The target here is the HTH iclR-type domain of a protein from Bacillota, and the binder is a nanobody. Domains of this kind are best known as the DNA-binding part of bacterial transcription regulators. Every structure and every shift in binding described below was computed, not measured, so whether any of these designs binds in reality is unknown.

Target sequence: MKLTPAKLRYLLTIAALEKTGDGIRCIDIAVQLGVSRASACRMLSAFAGEGILSQEPDRTVRLTEAGRRMAQGYEDRFGQLYPFFHETLELSPYDARECAMALCASLSQGSMTALCESLDMKAGLPGC

Starting nanobody: QVQLVESGGGLVQAGGSLRLSCAASGSISSFNVLGWYRQAPGKQREVVATSYSSGSTKYADSVKGRFTISRDNDKNTVDLQMNNLKPEDTADYYCRALYVRVTEEPRDYWGQGTQVTVSS

Modelled complex:
């Protein structure tokens, strides 16, 4: 499944909040992302329909095993790209995060590998 | 906040082995990237080996097959086993831990370095 940058922000936010051990509700996501509760609920419902989340009886959500693997993969991609944008290109933390997110969502695995190999040669970033 | 301390560097003859260890003052299990970097005199710092939270590892071509990165989340250590060392492996070796989340400011930690010298 291919994610937009917006969907990716939701996925990674859910993964971060899940690590606190508390149940996750639409309001938790809405506050963290600065979006309306309605928008967060709509996105969480879409993720549930795609098998990324499961809805619990108490109206909280949790990542499925597939969702957790997907989130972990994108977190790794984001962590590989961010230093290039921030350190090598000297972009602000905000701009570096935006660029890393956009590429994480858009690149195929093969393209990501090729990019990371190029970055290793020039910037001392972690390999892929 | 996490502090990283490298150990295990020293002088070794070509063909020999060393094991570098990076001890973290806190949990390393959530870091996106744990890695070893090196900088030879007069050269730019380069990546040597990387361990990702997914379990994936990556190595520079110049060390592939000779070096192995491993992590121990219980001991909060990241080790670099270096076998069949060559004079061109001579450098200061640095441990790095990178924590980056969409929801938080990035946290990027570096150790002080440990010197490895490989003699002919």
């Amino acid at each position: 499944m291919k994610l937009t940058p917006a969907k990716l922000r939701y996925l990674l936010t859910i993964a971060a909040l899940e690590k606190t051990g508390d149940g996750i509700r639409c309001i938790d996501i809405a506050v963290q992302l600065g979006v309306s509760r309605a928008s967060a609920c709509r996105m969480l419902s879409a993720f549930a329909g795609e098998g990324i989340l499961s809805q619990e009886p108490d109206r909280t959500v949790r990542l499925t095993e597939a969702g957790r693997r997907m989130a972990q993969g994108y977190e790794d991609r984001f962590g590989q790209l961010y230093p290039f944008f921030h350190e090598t290109l000297e972009l602000s933390p905000y701009d570096a995060r935006e660029c890393a997110m956009a590429l994480c969502a858009s690149l195929s695995q093969g393209s990501m590998t090729a990019l990371c190999e190029s970055l290793d040669m020039k910037a001392g970033l972690p390999g892929c | 906040q996490v502090q990283l301390v490298e150990s295990g560097g020293g002088l070794v003859q070509a063909g020999g082995s060393l094991r570098l260890s990076c001890a973290a003052s806190g949990s390393i299990s959530s870091f996106n990237v744990l890695g070893w970097y090196r900088q030879a005199p007069g050269k730019q710092r380069e990546v040597v080996a990387t361990s990702y939270s997914s379990g994936s590892t990556k190595y520079a071509d110049s060390v592939k097959g000779r070096f192995t990165i491993s992590r121990d989340n219980d001991k909060n250590t990241v080790d670099l086993q270096m076998n069949n060392l060559k004079p061109e492996d001579t450098a200061d070796y640095y441990c790095r831990a990178l924590y980056v989340r969409v929801t938080e400011e990035p946290r990027d930690y570096w150790g002080q370095g440990t010197q490895v010298t490989v003699s002919s």

Like any nanobody, the starting design offers three variable loops, CDR1, CDR2 and CDR3, with CDR3 the longest here. How it sits on the target was unclear: the prediction gave no placement that could be trusted. Until that changes, no individual contact can be read from it, and explanations have to lean on the general character of the side chains.

The first variant carried R96M, at the start of CDR3, which replaces a long, positively charged side chain with a long, uncharged, greasy one. With methionine in the sequence, affinity was predicted to be lower, so the starting design remained the best design so far. The pose was uncertain both before and after, so no contact accounts for the drop. The lost positive charge is a plausible reason, but only an inference.

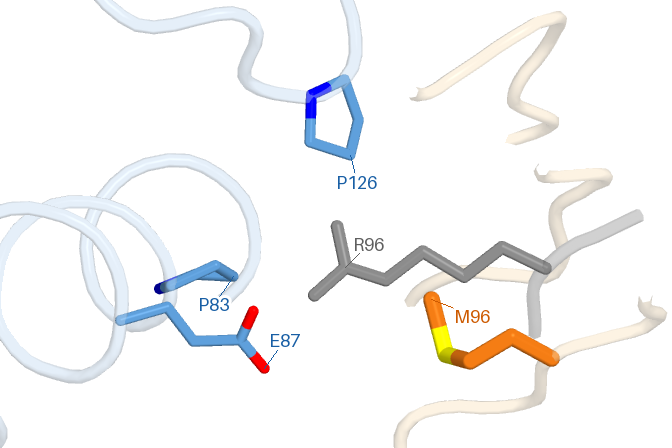
R96M in close-up, with the old side chain in gray, the new one in orange and target residues Pro83, Glu87 and Pro126 in blue. Only one of the repeated predictions is pictured each time, with dashes for its possible hydrogen bonds; a bond that most other predictions lack is treated as absent in the text.

Two positions further along CDR3, the L98Q substitution exchanged greasy leucine for glutamine, which is of similar size but polar. Predicted binding worsened, and the starting design was kept. Neither version had a dependable pose. Perhaps this position prefers a side chain that avoids water, though no modelled contact could confirm it.

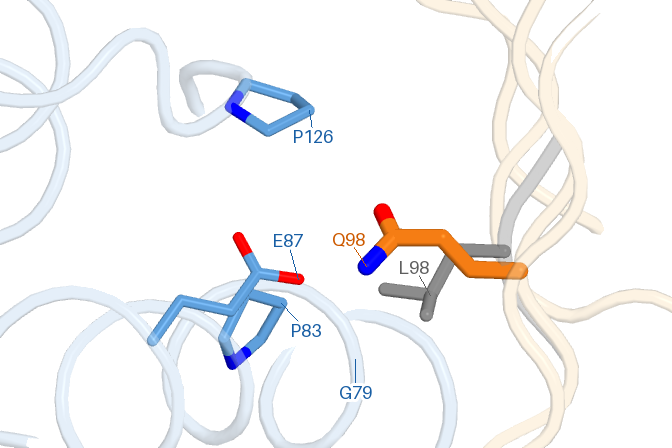
L98Q in close-up, with target residues Gly79, Pro83, Glu87 and Pro126.

D108Y lies near the far end of CDR3 and turns a small, negatively charged side chain into a large aromatic one. The binder's engagement with the target was predicted to be preserved, at about the same level, and the substitution was not carried forward. For so large a change in chemistry, that suggests a tolerant position. The uncertain poses offer no further explanation.

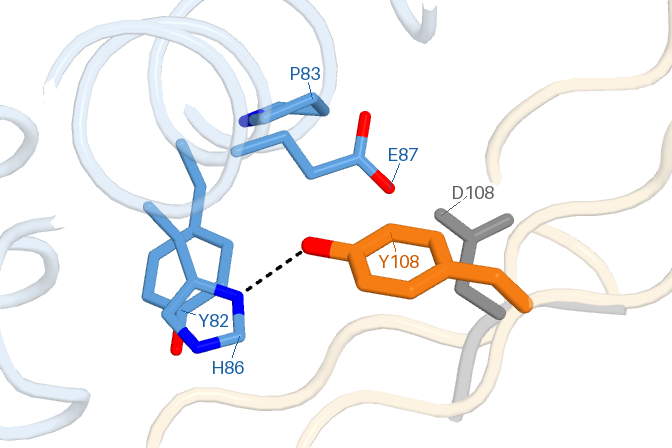
D108Y in close-up, with target residues Tyr82, Pro83, His86 and Glu87.

V33H moved the changes to CDR1, replacing compact, greasy valine with histidine, a larger and more polar ring. Once histidine was in the sequence, affinity was predicted to be lower, and the starting design stayed in place. Histidine's extra size or polarity may have been unwelcome, but without a reliable pose the two cannot be told apart.

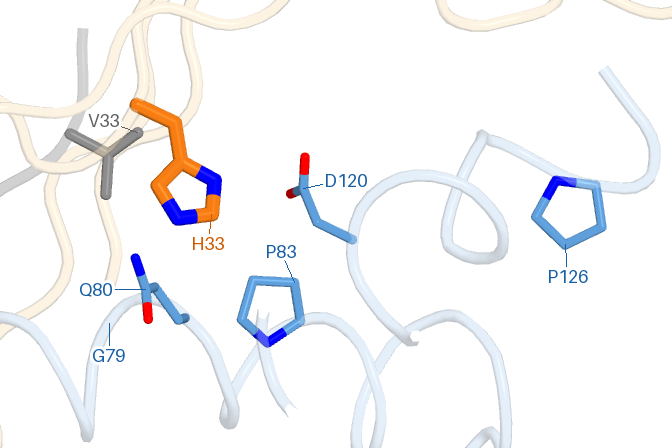
V33H in close-up, with target residues Gly79, Gln80, Pro83, Asp120 and Pro126.

In CDR2, S53I swapped a small polar serine for a branched, greasy isoleucine. Predicted binding held steady, and the starting design was again retained. Added greasy surface helps only if it finds something to press against, and no trustworthy contact appeared here.

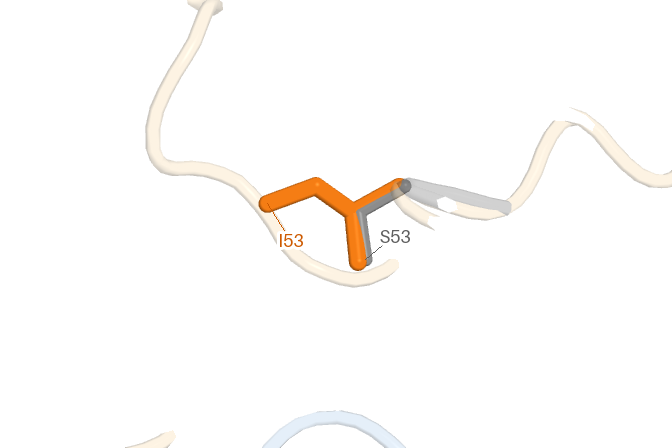
S53I in close-up, with the old binder laid onto the new pose and no target residue close enough to be drawn.

L98W returned to CDR3, this time putting a bulky aromatic tryptophan in leucine's place. The binder's engagement with the target was expected to be impaired, so leucine stayed. Tryptophan is largely greasy, so polarity cannot be the whole story at this position. Size may matter as well, with leucine the better fit of the three side chains tried, but the poses were too uncertain to show it.

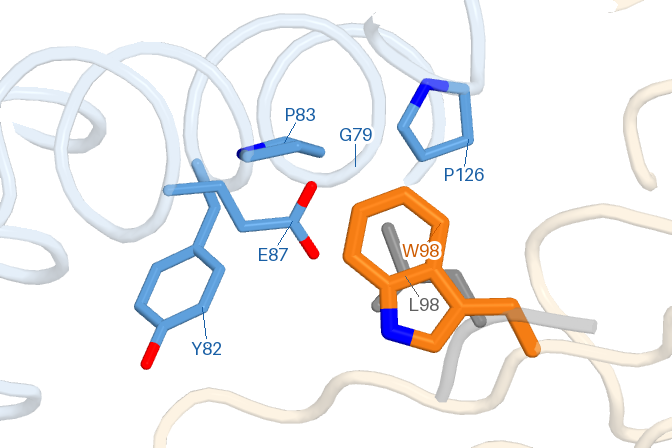
L98W in close-up, with target residues Gly79, Tyr82, Pro83, Glu87 and Pro126.

K58G, at the end of CDR2, removed a long, positively charged side chain and left only glycine's hydrogen. Affinity was predicted to be essentially unchanged, and the variant was not adopted. Whatever Lys58 was doing in the starting design, the prediction did not depend on it, and no clear contact was available to say more.

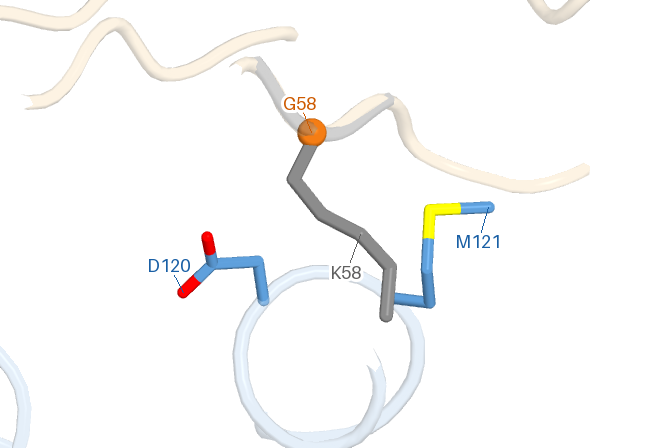
K58G in close-up, with the old binder laid onto the new pose and target residues Asp120 and Met121.

The next variant paired S53T in CDR2 with V100P in the middle of CDR3. Predicted binding improved, and this double variant became the best design so far. It also came with a pose clear enough to read. Thr53 rested against the target's Gln72, while Pro100 lay against Phe78 and Tyr82. Proline is greasy and rigid, which plausibly suits an aromatic surface. Since the two substitutions arrived together, neither can claim the gain alone.

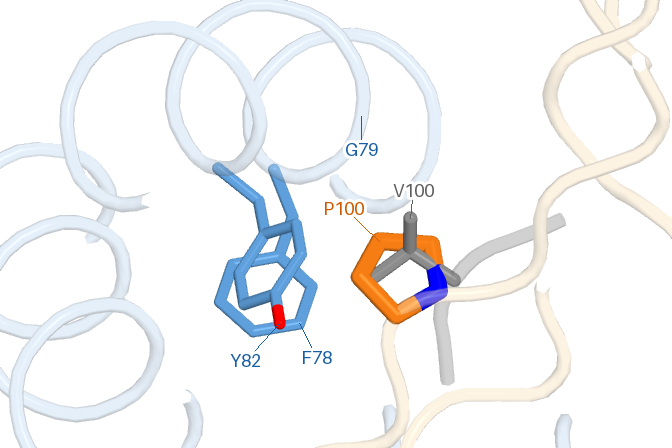
V100P in close-up, with target residues Phe78, Gly79 and Tyr82.

P100I/V102L then changed two nearby CDR3 positions on that new background, exchanging one greasy side chain for another at each. The binder's engagement was predicted to be preserved, so Pro100 and Val102 stayed. Ile100 kept the contacts with Phe78 and Tyr82 and added Arg97. Leu102 still touched Leu12, Phe78 and Met101 and reached Arg9, but the backbone hydrogen bond from position 102 to Arg97 disappeared. Elsewhere, Tyr99 let go of Ala16, and the binder's Arg101 came close to Lys19, which has the same charge. Gains and losses may simply have cancelled.

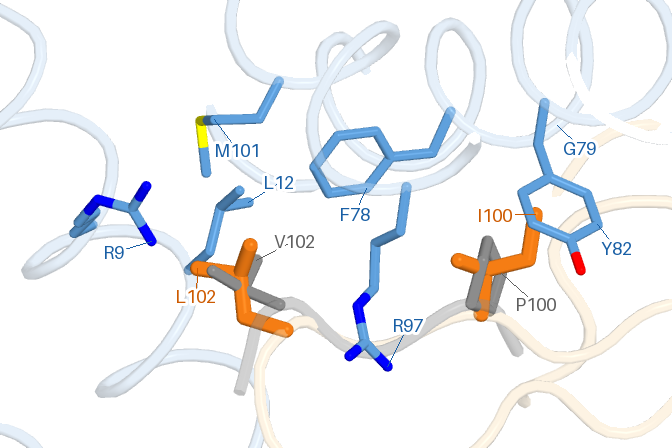
P100I/V102L in close-up, with target residues Arg9, Leu12, Phe78, Gly79, Tyr82, Arg97 and Met101.

E105W sits toward the end of CDR3 and replaces a negatively charged side chain with a large aromatic one. With tryptophan there, affinity was predicted to be far lower, and the best design so far was unchanged. Glu105 had only a loose association with Pro93 and Arg97, yet the variant lost its dependable pose altogether. Losing a negative charge near the positive Arg97 may have contributed, as may the added bulk. So slight a contact does not fully explain so large a fall.

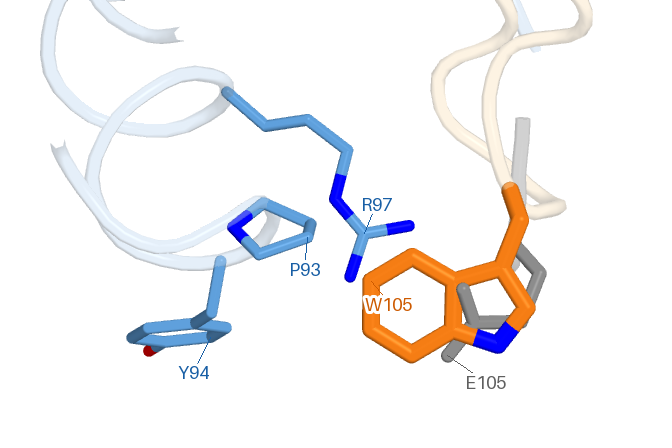
E105W in close-up, with target residues Pro93, Tyr94 and Arg97.

S56F, in CDR2, replaced small serine with a broad aromatic ring. Predicted binding improved, and Phe56 was carried forward. Serine had been only marginally near Asp76, whereas phenylalanine lay against Gln80. The larger surface is the likely benefit. It came despite Thr103, in CDR3, losing its contact with Gln32.

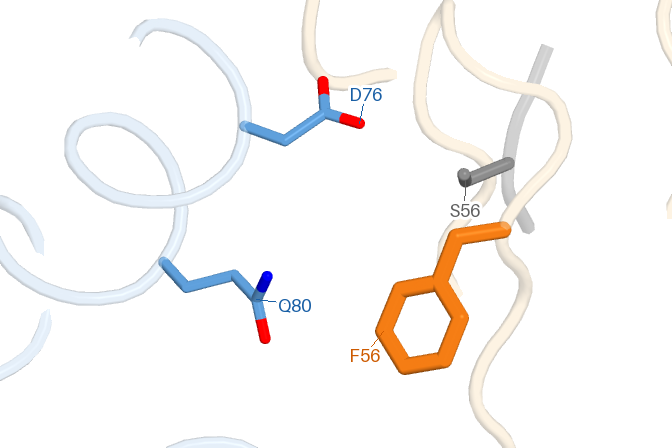
S56F in close-up, with target residues Asp76 and Gln80.

R101G, near the middle of CDR3, stripped away a long, positively charged side chain. The binder's engagement with the target was predicted to be greatly enhanced, making this the best design so far. Arg101 had made only slight contact with Phe78 and Arg97, and Gly101 did no more. The change showed elsewhere: Tyr52 now met Gly79, Thr53 met Glu75 and Leu98 met Tyr82, while Asn32 lost its contact with Glu75 and Tyr99 its hold on Ala16. A reasonable inference is that removing a bulky side chain, positive like nearby Arg97, let the loops settle more closely.

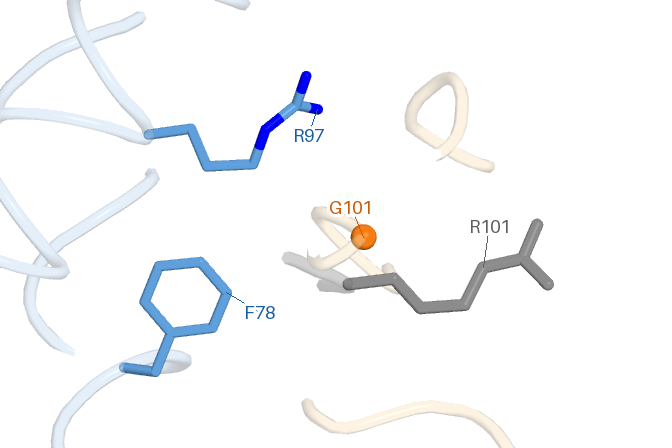
R101G in close-up, with target residues Phe78 and Arg97.

T53D/S54A changed two neighbors in CDR2, giving the first a negative charge and taking the second's hydroxyl group away. Once both were in the sequence, affinity was predicted to be far lower, and Thr53 and Ser54 were kept. Thr53 had touched Glu75 and made a backbone hydrogen bond to Asp76, while Ser54 had bonded to Asp76 through both its backbone and its side chain. None of this survived in a trustworthy pose. A negative charge beside two acidic residues is a likely problem, and alanine cannot replace serine's side-chain hydrogen bond, but the pair cannot be separated.

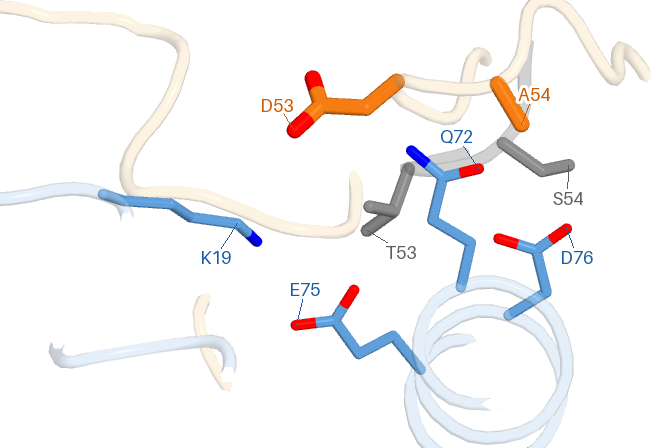
T53D/S54A in close-up, with the variant laid onto the earlier design's pose and target residues Lys19, Gln72, Glu75 and Asp76.

T53D/G101F kept the aspartate in CDR2 but coupled it with a large aromatic side chain at position 101 in CDR3. Predicted binding worsened greatly, and the best design so far stood. This time the pose was readable. Asp53 formed a salt bridge with Lys19 but sat close to Glu75, which shares its charge. Phe101 gained contact with Leu12, Thr13, Phe78 and Met101. Against that, Ser54 lost its backbone hydrogen bond to Asp76, Lys58 its salt bridge with Asp120, and Pro100 its backbone hydrogen bond to Arg97. The new contacts seem not to have repaid those losses, though which substitution did more harm is unclear.

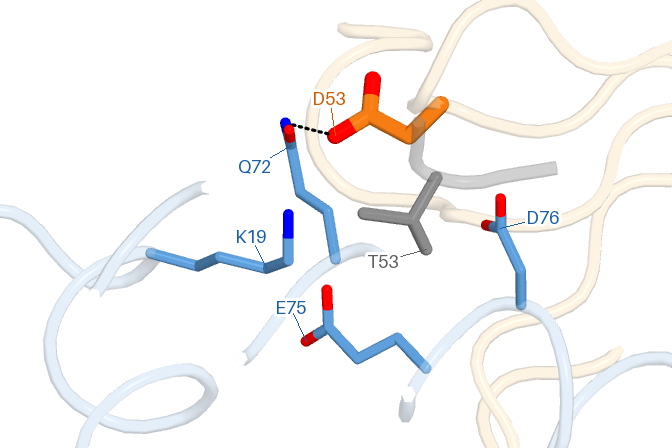
T53D from the T53D/G101F variant in close-up, with target residues Lys19, Gln72, Glu75 and Asp76.

G101I tested position 101 by itself, with a branched, greasy side chain in place of glycine. The binder's engagement with the target was predicted to be severely impaired, and Gly101 remained. Ile101 did find partners in Leu12, Glu75 and Phe78. Meanwhile Tyr52 lost Gly79, Val102 lost Arg9, and Pro100 again lost its backbone hydrogen bond to Arg97. The likely lesson is that a side chain here pushes the surrounding contacts out of place. Because isoleucine is uncharged, shedding arginine's charge cannot be all that glycine offers.

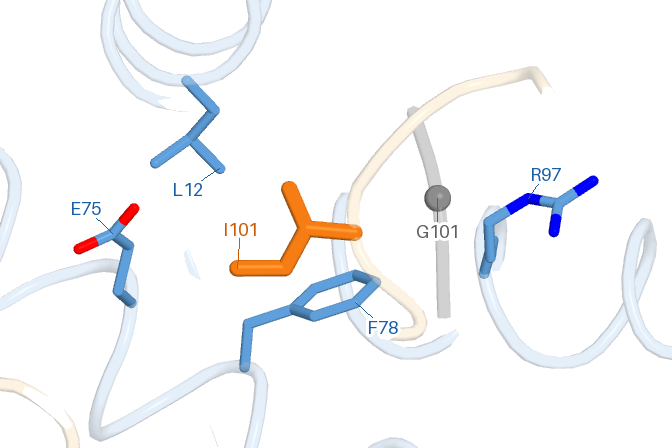
G101I in close-up, with target residues Leu12, Glu75, Phe78 and Arg97.

S54W/P100M placed a very large aromatic side chain in CDR2 and a flexible, greasy one in CDR3. With both present, affinity was predicted to be far lower, so Ser54 and Pro100 stayed. Ser54's hydrogen bonds to Asp76 were no longer seen, nor were Pro100's contacts with Phe78 and Tyr82 or its backbone hydrogen bond to Arg97, because the pose itself became unreliable. Tryptophan's bulk is a reasonable suspect at a position that had held small serine, but methionine may share the blame.

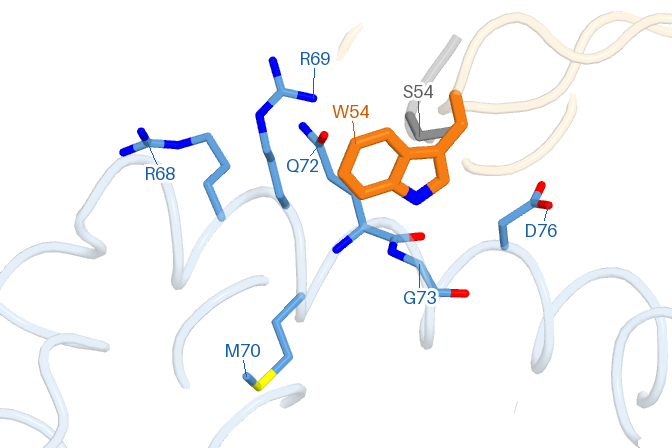
S54W from the S54W/P100M variant in close-up, with target residues Arg68, Arg69, Met70, Gln72, Gly73 and Asp76.

G101Q/P106W put a longer polar side chain at position 101 and a bulky aromatic one near the end of CDR3. Predicted binding worsened greatly, and neither substitution was kept. Pro106 had rested against the target's Pro93, and that contact vanished along with the dependable pose. Added size at both positions is a plausible cause, though their separate effects are unknown.

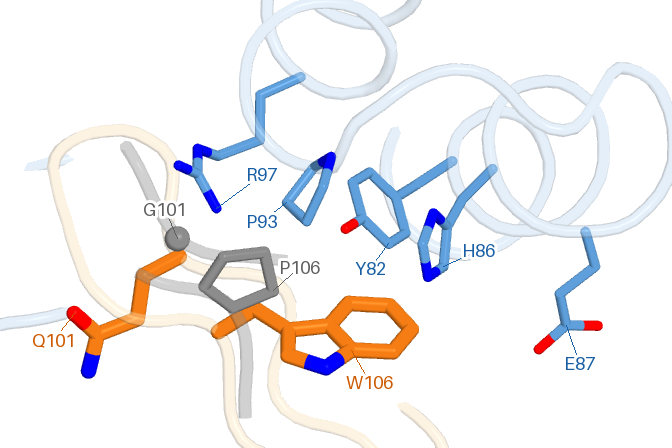
G101Q/P106W in close-up, with target residues Tyr82, His86, Glu87, Pro93 and Arg97.

L98V/G101N shortened one greasy CDR3 side chain and added a small polar one at position 101. The binder's engagement was predicted to be severely impaired, leaving the best design so far in place. Leu98 had lain against Tyr82, a contact that the shorter valine may not reach as well, while asparagine again put a side chain where glycine had been. With no reliable pose afterward, the effects cannot be divided.

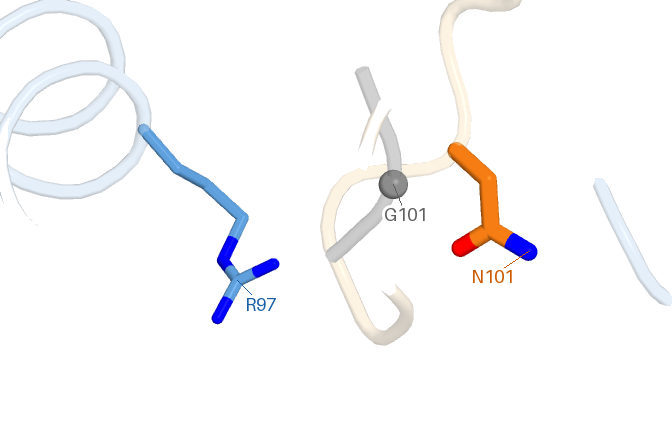
G101N from the L98V/G101N variant in close-up, with target residue Arg97.

The overall best was therefore the design carrying S53T, V100P, S56F and R101G, predicted to bind far better than the starting nanobody and modelled with a confident interface.

Final nanobody: QVQLVESGGGLVQAGGSLRLSCAASGSISSFNVLGWYRQAPGKQREVVATSYTSGFTKYADSVKGRFTISRDNDKNTVDLQMNNLKPEDTADYYCRALYPGVTEEPRDYWGQGTQVTVSS

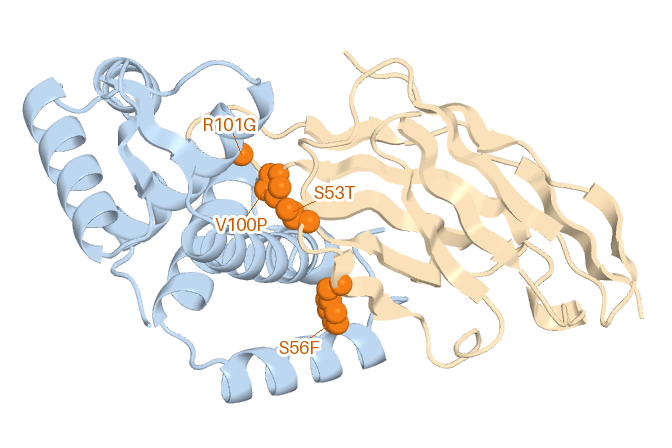
The whole final complex, with the target in pale blue, the binder in pale orange and the side chains that differ from the start as orange spheres.

What does this target want from a binder? In CDR2, the predictions favor small, uncharged, polar side chains at positions 53 and 54, facing the acidic pair Glu75 and Asp76. Aspartate at 53, and alanine or tryptophan at 54, appeared only in combinations that fared far worse, so the warning against each is provisional. The case for an aromatic side chain at 56, set against Gln80, is cleaner, since phenylalanine was tested alone. Lys58 pairs with Asp120 and Gln80 in the final model, but its removal from the starting design cost nothing in the prediction, so its value is unsettled.

In CDR3, the predictions favor arginine at 96, where the final model shows a salt bridge with Glu87, and leucine at 98, against Tyr82. Glutamine and tryptophan at 98 were each predicted to be worse. Proline at 100 fits against Phe78 and Tyr82 and bonds through its backbone to Arg97, although isoleucine there, paired with leucine at 102, did about as well. Val102 sits against Arg9 and Leu12, and Pro106 against Pro93. Glu105 is best left alone, as tryptophan there was predicted to be very costly.

The firmest caution concerns position 101. The predictions favor glycine, and isoleucine alone brought a large predicted loss even while gaining contacts of its own. Phenylalanine, glutamine and asparagine also fared far worse, though always with a second change. In CDR1, compact Val33 against Gly79 is favored over histidine. Overall, the predictions favor greasy side chains against Phe78 and Tyr82, small polar ones beside Glu75 and Asp76, and an empty space at 101 that lets the loops around it keep their hold.